# Mutational analysis of a minibinder against a DUF4258 domain-containing protein

The target was a DUF4258 domain-containing protein from Gemmatimonadota.

Target sequence: MGFSEAKRVVVAALRKGNFEHEARETLAEKNLLAVGDVDASEVAGLVLKTRSEDYGESPHHWDQSVVVHTFTPTVREERWYIKVYFVETDGEDRKAMFISVHRAGD

Starting binder sequence: MRVRRYERVTEEEFYKIAEELKEEVKERDSDARVLPALRPLPDGSERLSLYVVKSKGGNPRLDPAFEFELIKER

All structures and changes in binding were computed, not measured.

## 1. Variant R39K

With R39K, predicted binding was stronger. In the binder's second strand, Arg39 had rested against target Glu20, near the like charge of target Lys95. Lysine kept the Glu20 contact, avoided that proximity and hydrogen-bonded to the target's Gly17 backbone. Binder Arg47 gained a salt bridge with Glu20, although it now approached Lys95 itself. The new polar contacts probably outweighed this repulsion, and the mutation was carried forward.

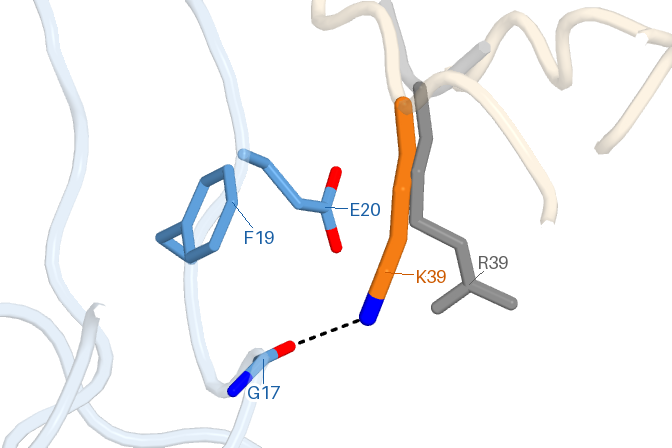
R39K near target Gly17, Phe19 and Glu20, with the old side chain gray, the new one orange and target residues blue. Only one of the repeated predictions is pictured each time, with dashes for its possible hydrogen bonds; the discussion ignores those that don't recur across predictions.

## 2. Variant L35I/L38V/P60A

The modelled interface improved with L35I/L38V/P60A. In the binder's second strand, position 35 exchanged target Glu22 for the aromatic Trp62 and Tyr85, while position 38 shifted its packing from target Leu27 to His21, keeping its backbone bond to the latter. In the fourth strand, Ala60 lost proline's contacts with target Val66 and Tyr85 but added a backbone hydrogen bond to Phe86, plausibly because alanine has the amide hydrogen that proline lacks. No mutation could be credited individually, and all three were retained.

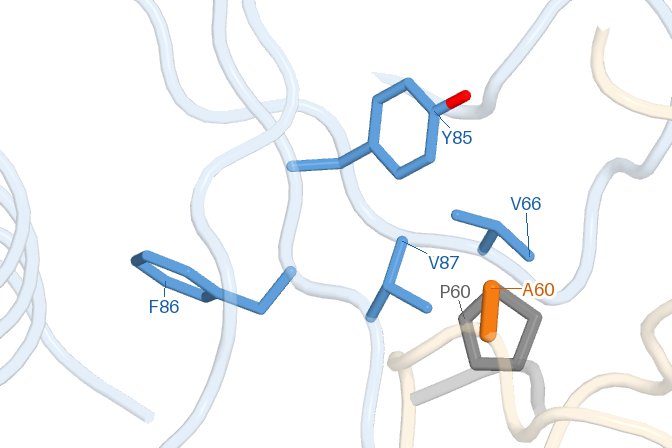
P60A beside target Val66, Tyr85, Phe86 and Val87.

## 3. Variant F14Q/I35L/A60V

F14Q/I35L/A60V was strongly disfavored relative to the best design so far. In the binder's first helix, Phe14 had grazed target Ala23, whereas glutamine made no lasting contact. Leu35 added target Glu22 and Val60 added target Val66 and Tyr85, but binder Tyr15 lost its hold on target Ala23 and Arg24. The helix may have shifted, although the cost could not be assigned to one mutation.

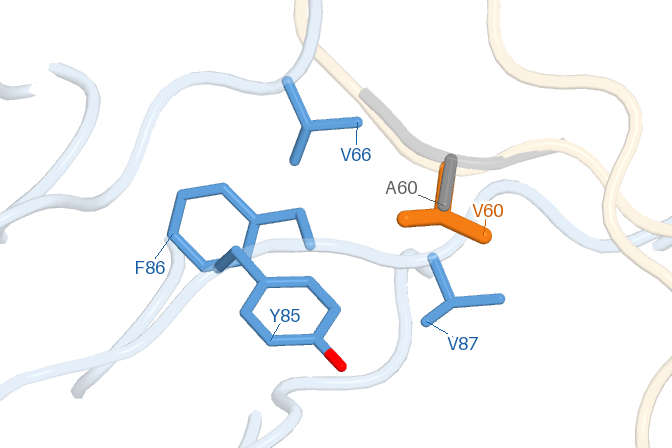
A60V beside target Val66, Tyr85, Phe86 and Val87.

## 4. Variant Y51W

Y51W weakened predicted binding. Tyr51, in the binder's third strand, had touched target Glu20 and Met97 and hydrogen-bonded to Glu20. Tryptophan also reached target Val87 and Lys95 but lost that bond, and binder Lys39 came near the like-charged Lys95. The tyrosine hydroxyl thus appeared more valuable than a larger ring.

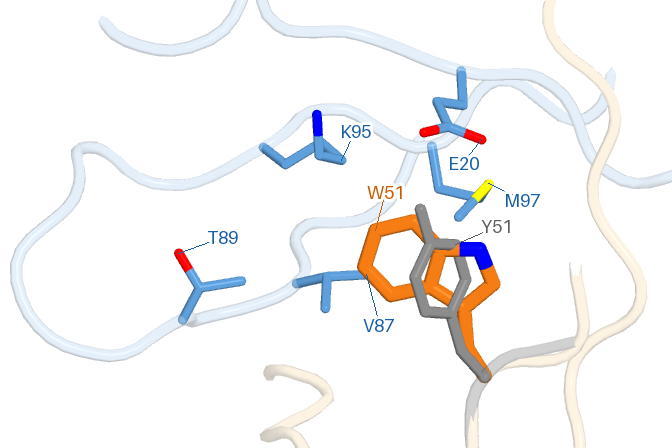
Y51W among target Glu20, Val87, Thr89, Lys95 and Met97.

## 5. Variant I35V

I35V was predicted to be highly deleterious. Isoleucine had spanned target Trp62 and Tyr85, but valine, one carbon shorter, reached only Trp62. Binder Tyr51 also lost contact with target Met97. The smaller residue probably left this hydrophobic patch underfilled.

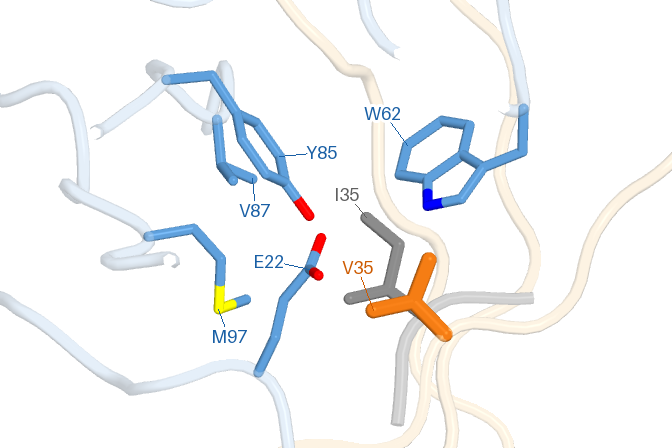
I35V near target Glu22, Trp62, Tyr85, Val87 and Met97.

## 6. Variant A37Q

The modelled interface deteriorated sharply with A37Q. Ala37, in the binder's second strand, had nestled against target Met97. Glutamine kept that contact and hydrogen-bonded to target Glu20, but binder Lys39 lost both Glu20 and target Gly17. The longer side chain seemed to gain its bond at a neighbor's expense.

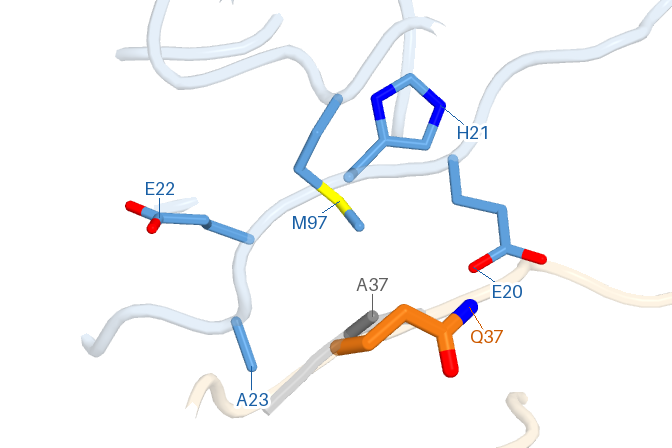
Target Glu20, His21, Glu22, Ala23 and Met97 around A37Q.

## 7. Variant F14L

F14L was expected to hurt considerably. The binder's light contact with target Ala23 disappeared, as did the packing of binder Val38 against target His21. These small changes hardly explained the outcome, though the aromatic ring may help position the binder's helix.

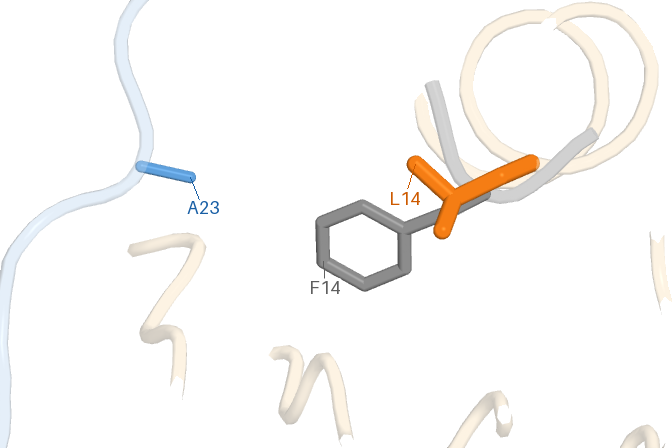
F14L beside target Ala23.

## 8. Variant S55G

Predicted binding was much weaker with S55G. Ser55, in the binder's third strand, had leaned against target Ser65, while glycine made no persistent contact. So modest a loss did not fully account for the result; glycine's flexibility may also have loosened the strand.

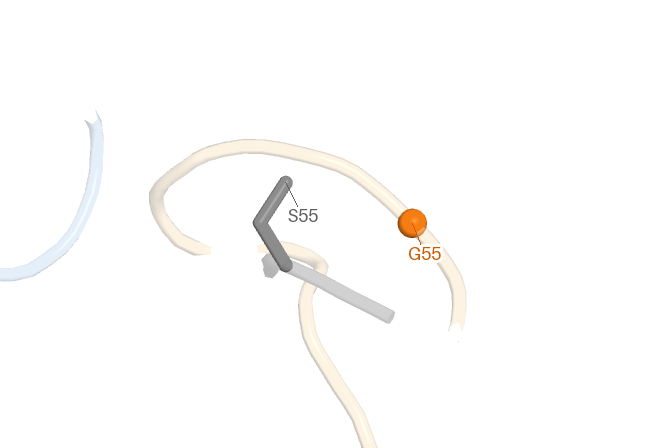
S55G, with the old binder overlaid on the new pose and no target residue near enough to be drawn.

## 9. Variant A37L

The calculation strongly disfavored A37L. Like alanine, leucine touched target Met97, but binder Tyr15 lost target Ala23 and Arg24, and binder Lys39 lost its bond to target Gly17. Since polar glutamine had also fared poorly, size was a likelier cause than polarity.

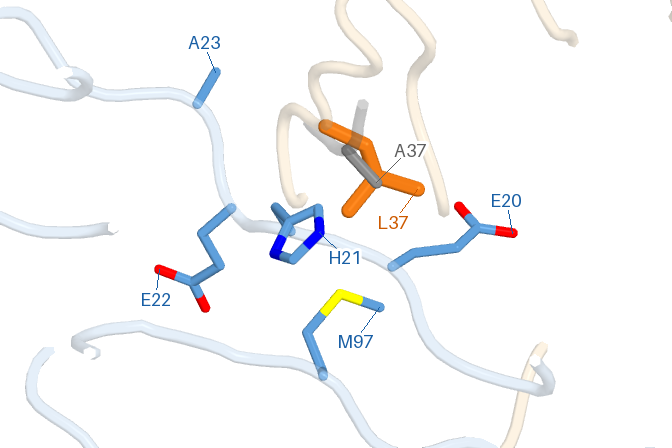
Target Glu20, His21, Glu22, Ala23 and Met97 around A37L.

## 10. Variant I35W

With I35W, the modelled interface deteriorated markedly. Tryptophan retained target Trp62 and Tyr85 and added His60 and Val66, yet binder Arg33 no longer lay against Trp62, nor binder Tyr15 against target Ala23. Together with the valine result, this suggested a site suited to an intermediate side chain.

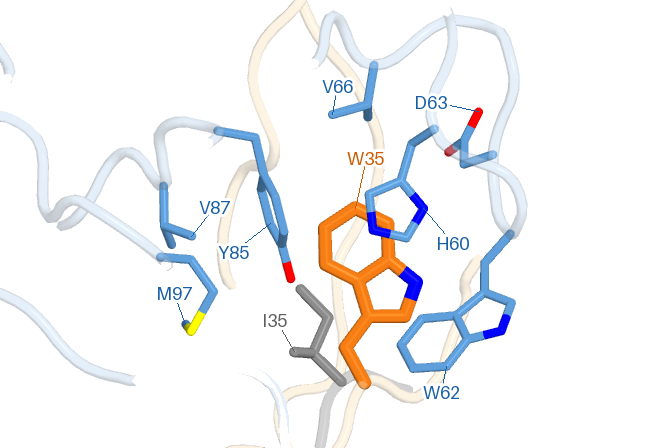
I35W among target His60, Trp62, Asp63, Val66, Tyr85, Val87 and Met97.

## 11. Variant L62A

L62A was predicted to be beneficial. Leu62, in the binder's fourth strand, had touched target Val87 and Thr89 and formed a backbone hydrogen bond with Glu88. Alanine kept only the backbone bond. The contacts did not explain the gain, although a smaller residue might let the strands pair more comfortably. This variant became the best design so far.

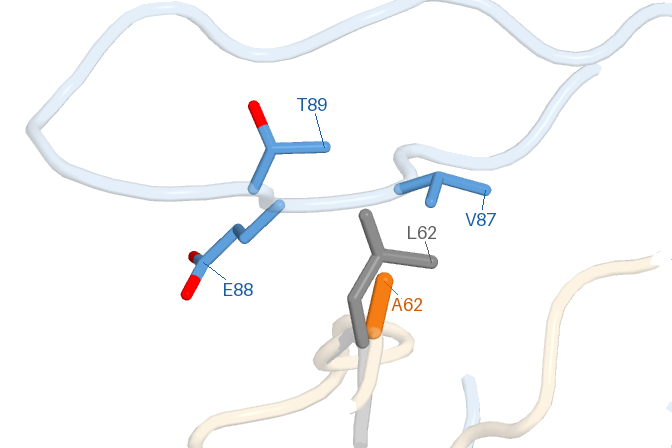
L62A beside target Val87, Glu88 and Thr89.

## 12. Variant N59Y

N59Y was expected to hurt binding. In the binder's fourth strand, Asn59 had contacted target Phe86 and Glu88, hydrogen-bonding to the latter. Tyrosine kept Phe86 but abandoned Glu88 for target Met1 and a hydrogen bond with Arg94. The short amide's link to the paired strand was apparently more useful.

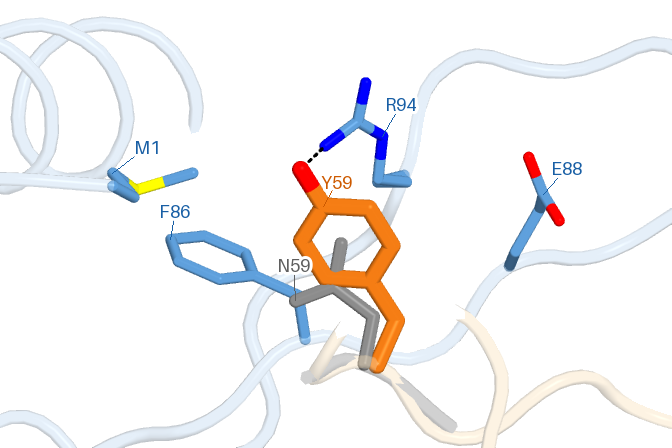
N59Y near target Met1, Phe86, Glu88 and Arg94.

## 13. Variant I35V/A60M/A62R

I35V/A60M/A62R greatly weakened predicted binding. Binder Val35 again fell short of target Tyr85. Met60 added contacts with target His60, Val66 and Tyr85, and Arg62 hydrogen-bonded to target Thr89, both keeping their backbone bonds. Because I35V had been costly alone, it may have sufficed here, leaving the other mutations' effects unresolved.

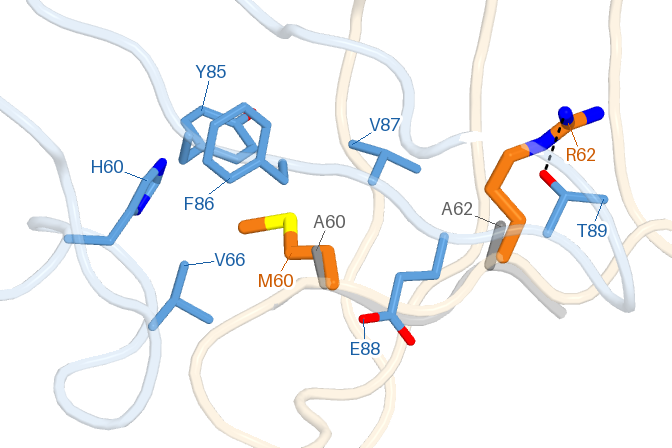
A60M and A62R with target His60, Val66, Tyr85, Phe86, Val87, Glu88 and Thr89.

## 14. Variant A37H

A37H was predicted to be severely deleterious. Histidine kept alanine's contact with target Met97 and hydrogen-bonded to target Glu20. However, binder Tyr51 lost its packing against Glu20, and binder Tyr15 its bond to the target's Arg24 backbone. As with glutamine and leucine, added bulk seemed to disturb surrounding contacts.

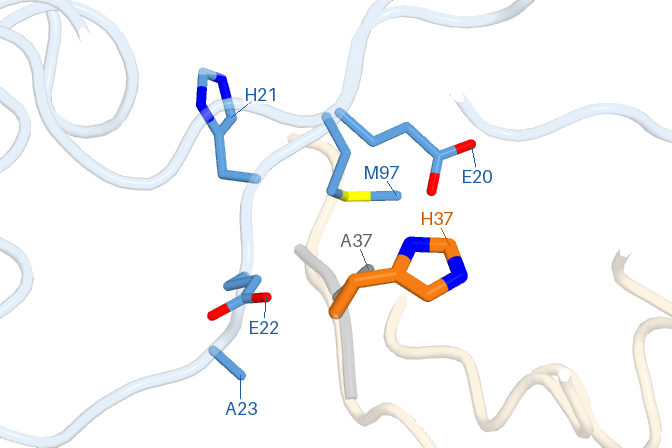
Target Glu20, His21, Glu22, Ala23 and Met97 around A37H.

## 15. Variant R61W

R61W was predicted to be essentially neutral and was not retained. Arg61, in the binder's fourth strand, had lain along target Glu88 and formed a salt bridge with it. Tryptophan preserved only the packing, suggesting that the charge pair contributed little or that the broad ring compensated.

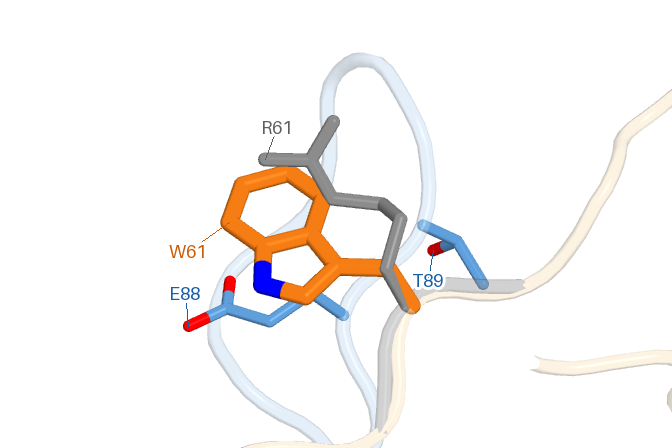
R61W beside target Glu88 and Thr89.

## 16. Variant F14L/R47Y/R61L

F14L/R47Y/R61L was heavily disfavored by the calculation. Binder Leu14 again missed target Ala23. In the third strand, Tyr47 escaped the like charge of target Lys95 but forfeited arginine's salt bridge with Glu20. Leu61 touched target Glu88 without a charge pair. F14L had been costly alone, so the lost salt bridges could not be blamed with confidence.

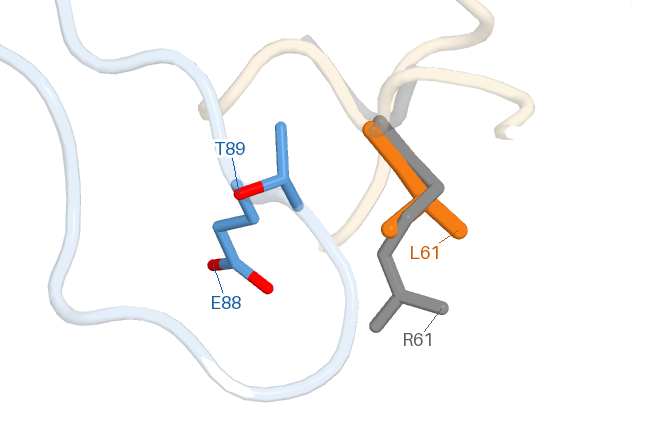
R61L beside target Glu88 and Thr89.

## 17. Variant A37L/V38N/R61K

Predicted binding was far weaker with A37L/V38N/R61K. The original binder residues had contacted target Met97, His21 and Glu88, respectively, but the variant could not be placed reliably enough to assign new contacts. A37L, already unfavorable alone, was a plausible contributor.

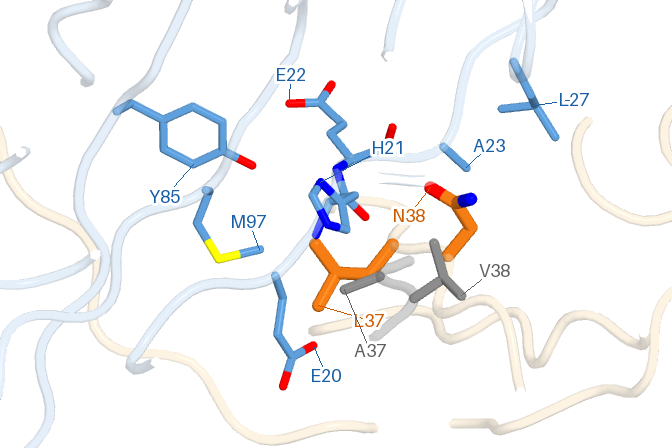
A37L and V38N with target Glu20, His21, Glu22, Ala23, Leu27, Tyr85 and Met97.

## The final design and the target's preferences

The best design overall was variant 11, carrying L35I/L38V/R39K/P60A/L62A. Its interface was modelled with confidence, and its predicted binding was much stronger than that of the starting design.

Final binder sequence: MRVRRYERVTEEEFYKIAEELKEEVKERDSDARVIPAVKPLPDGSERLSLYVVKSKGGNARADPAFEFELIKER

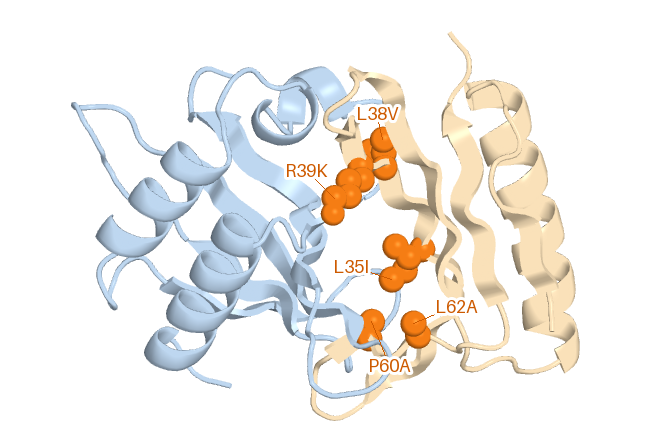
The final complex, with the target pale blue, the binder pale orange and side chains that differ from the start as orange spheres.

The predictions favored a binder that paired its backbone with two stretches of the target: Pro36 and Val38 with target Ala23 and His21, and Ala60 and Ala62 with target Phe86 and Glu88. Binder Gly58 added a backbone bond to target Val67.

Among binder side chains, the calculations preferred a medium hydrophobic residue, isoleucine, at 35 against target Trp62 and Tyr85, and small alanines at 37, against target Met97, and at 62. Val38 and Ala60 were favored only as part of a combination. Polar contacts came from Lys39, Arg47 and Tyr51 around target Glu20, and from Asn59 at target Glu88. Phe14 and Ser55 were worth keeping despite their light contacts, whereas position 61 tolerated tryptophan.

The predictions argued against enlarging position 37, substituting valine or tryptophan at 35, and introducing larger aromatic residues at 51 or 59. Additional contacts were repeatedly disfavored when they came at the expense of existing hydrogen bonds or neighboring packing.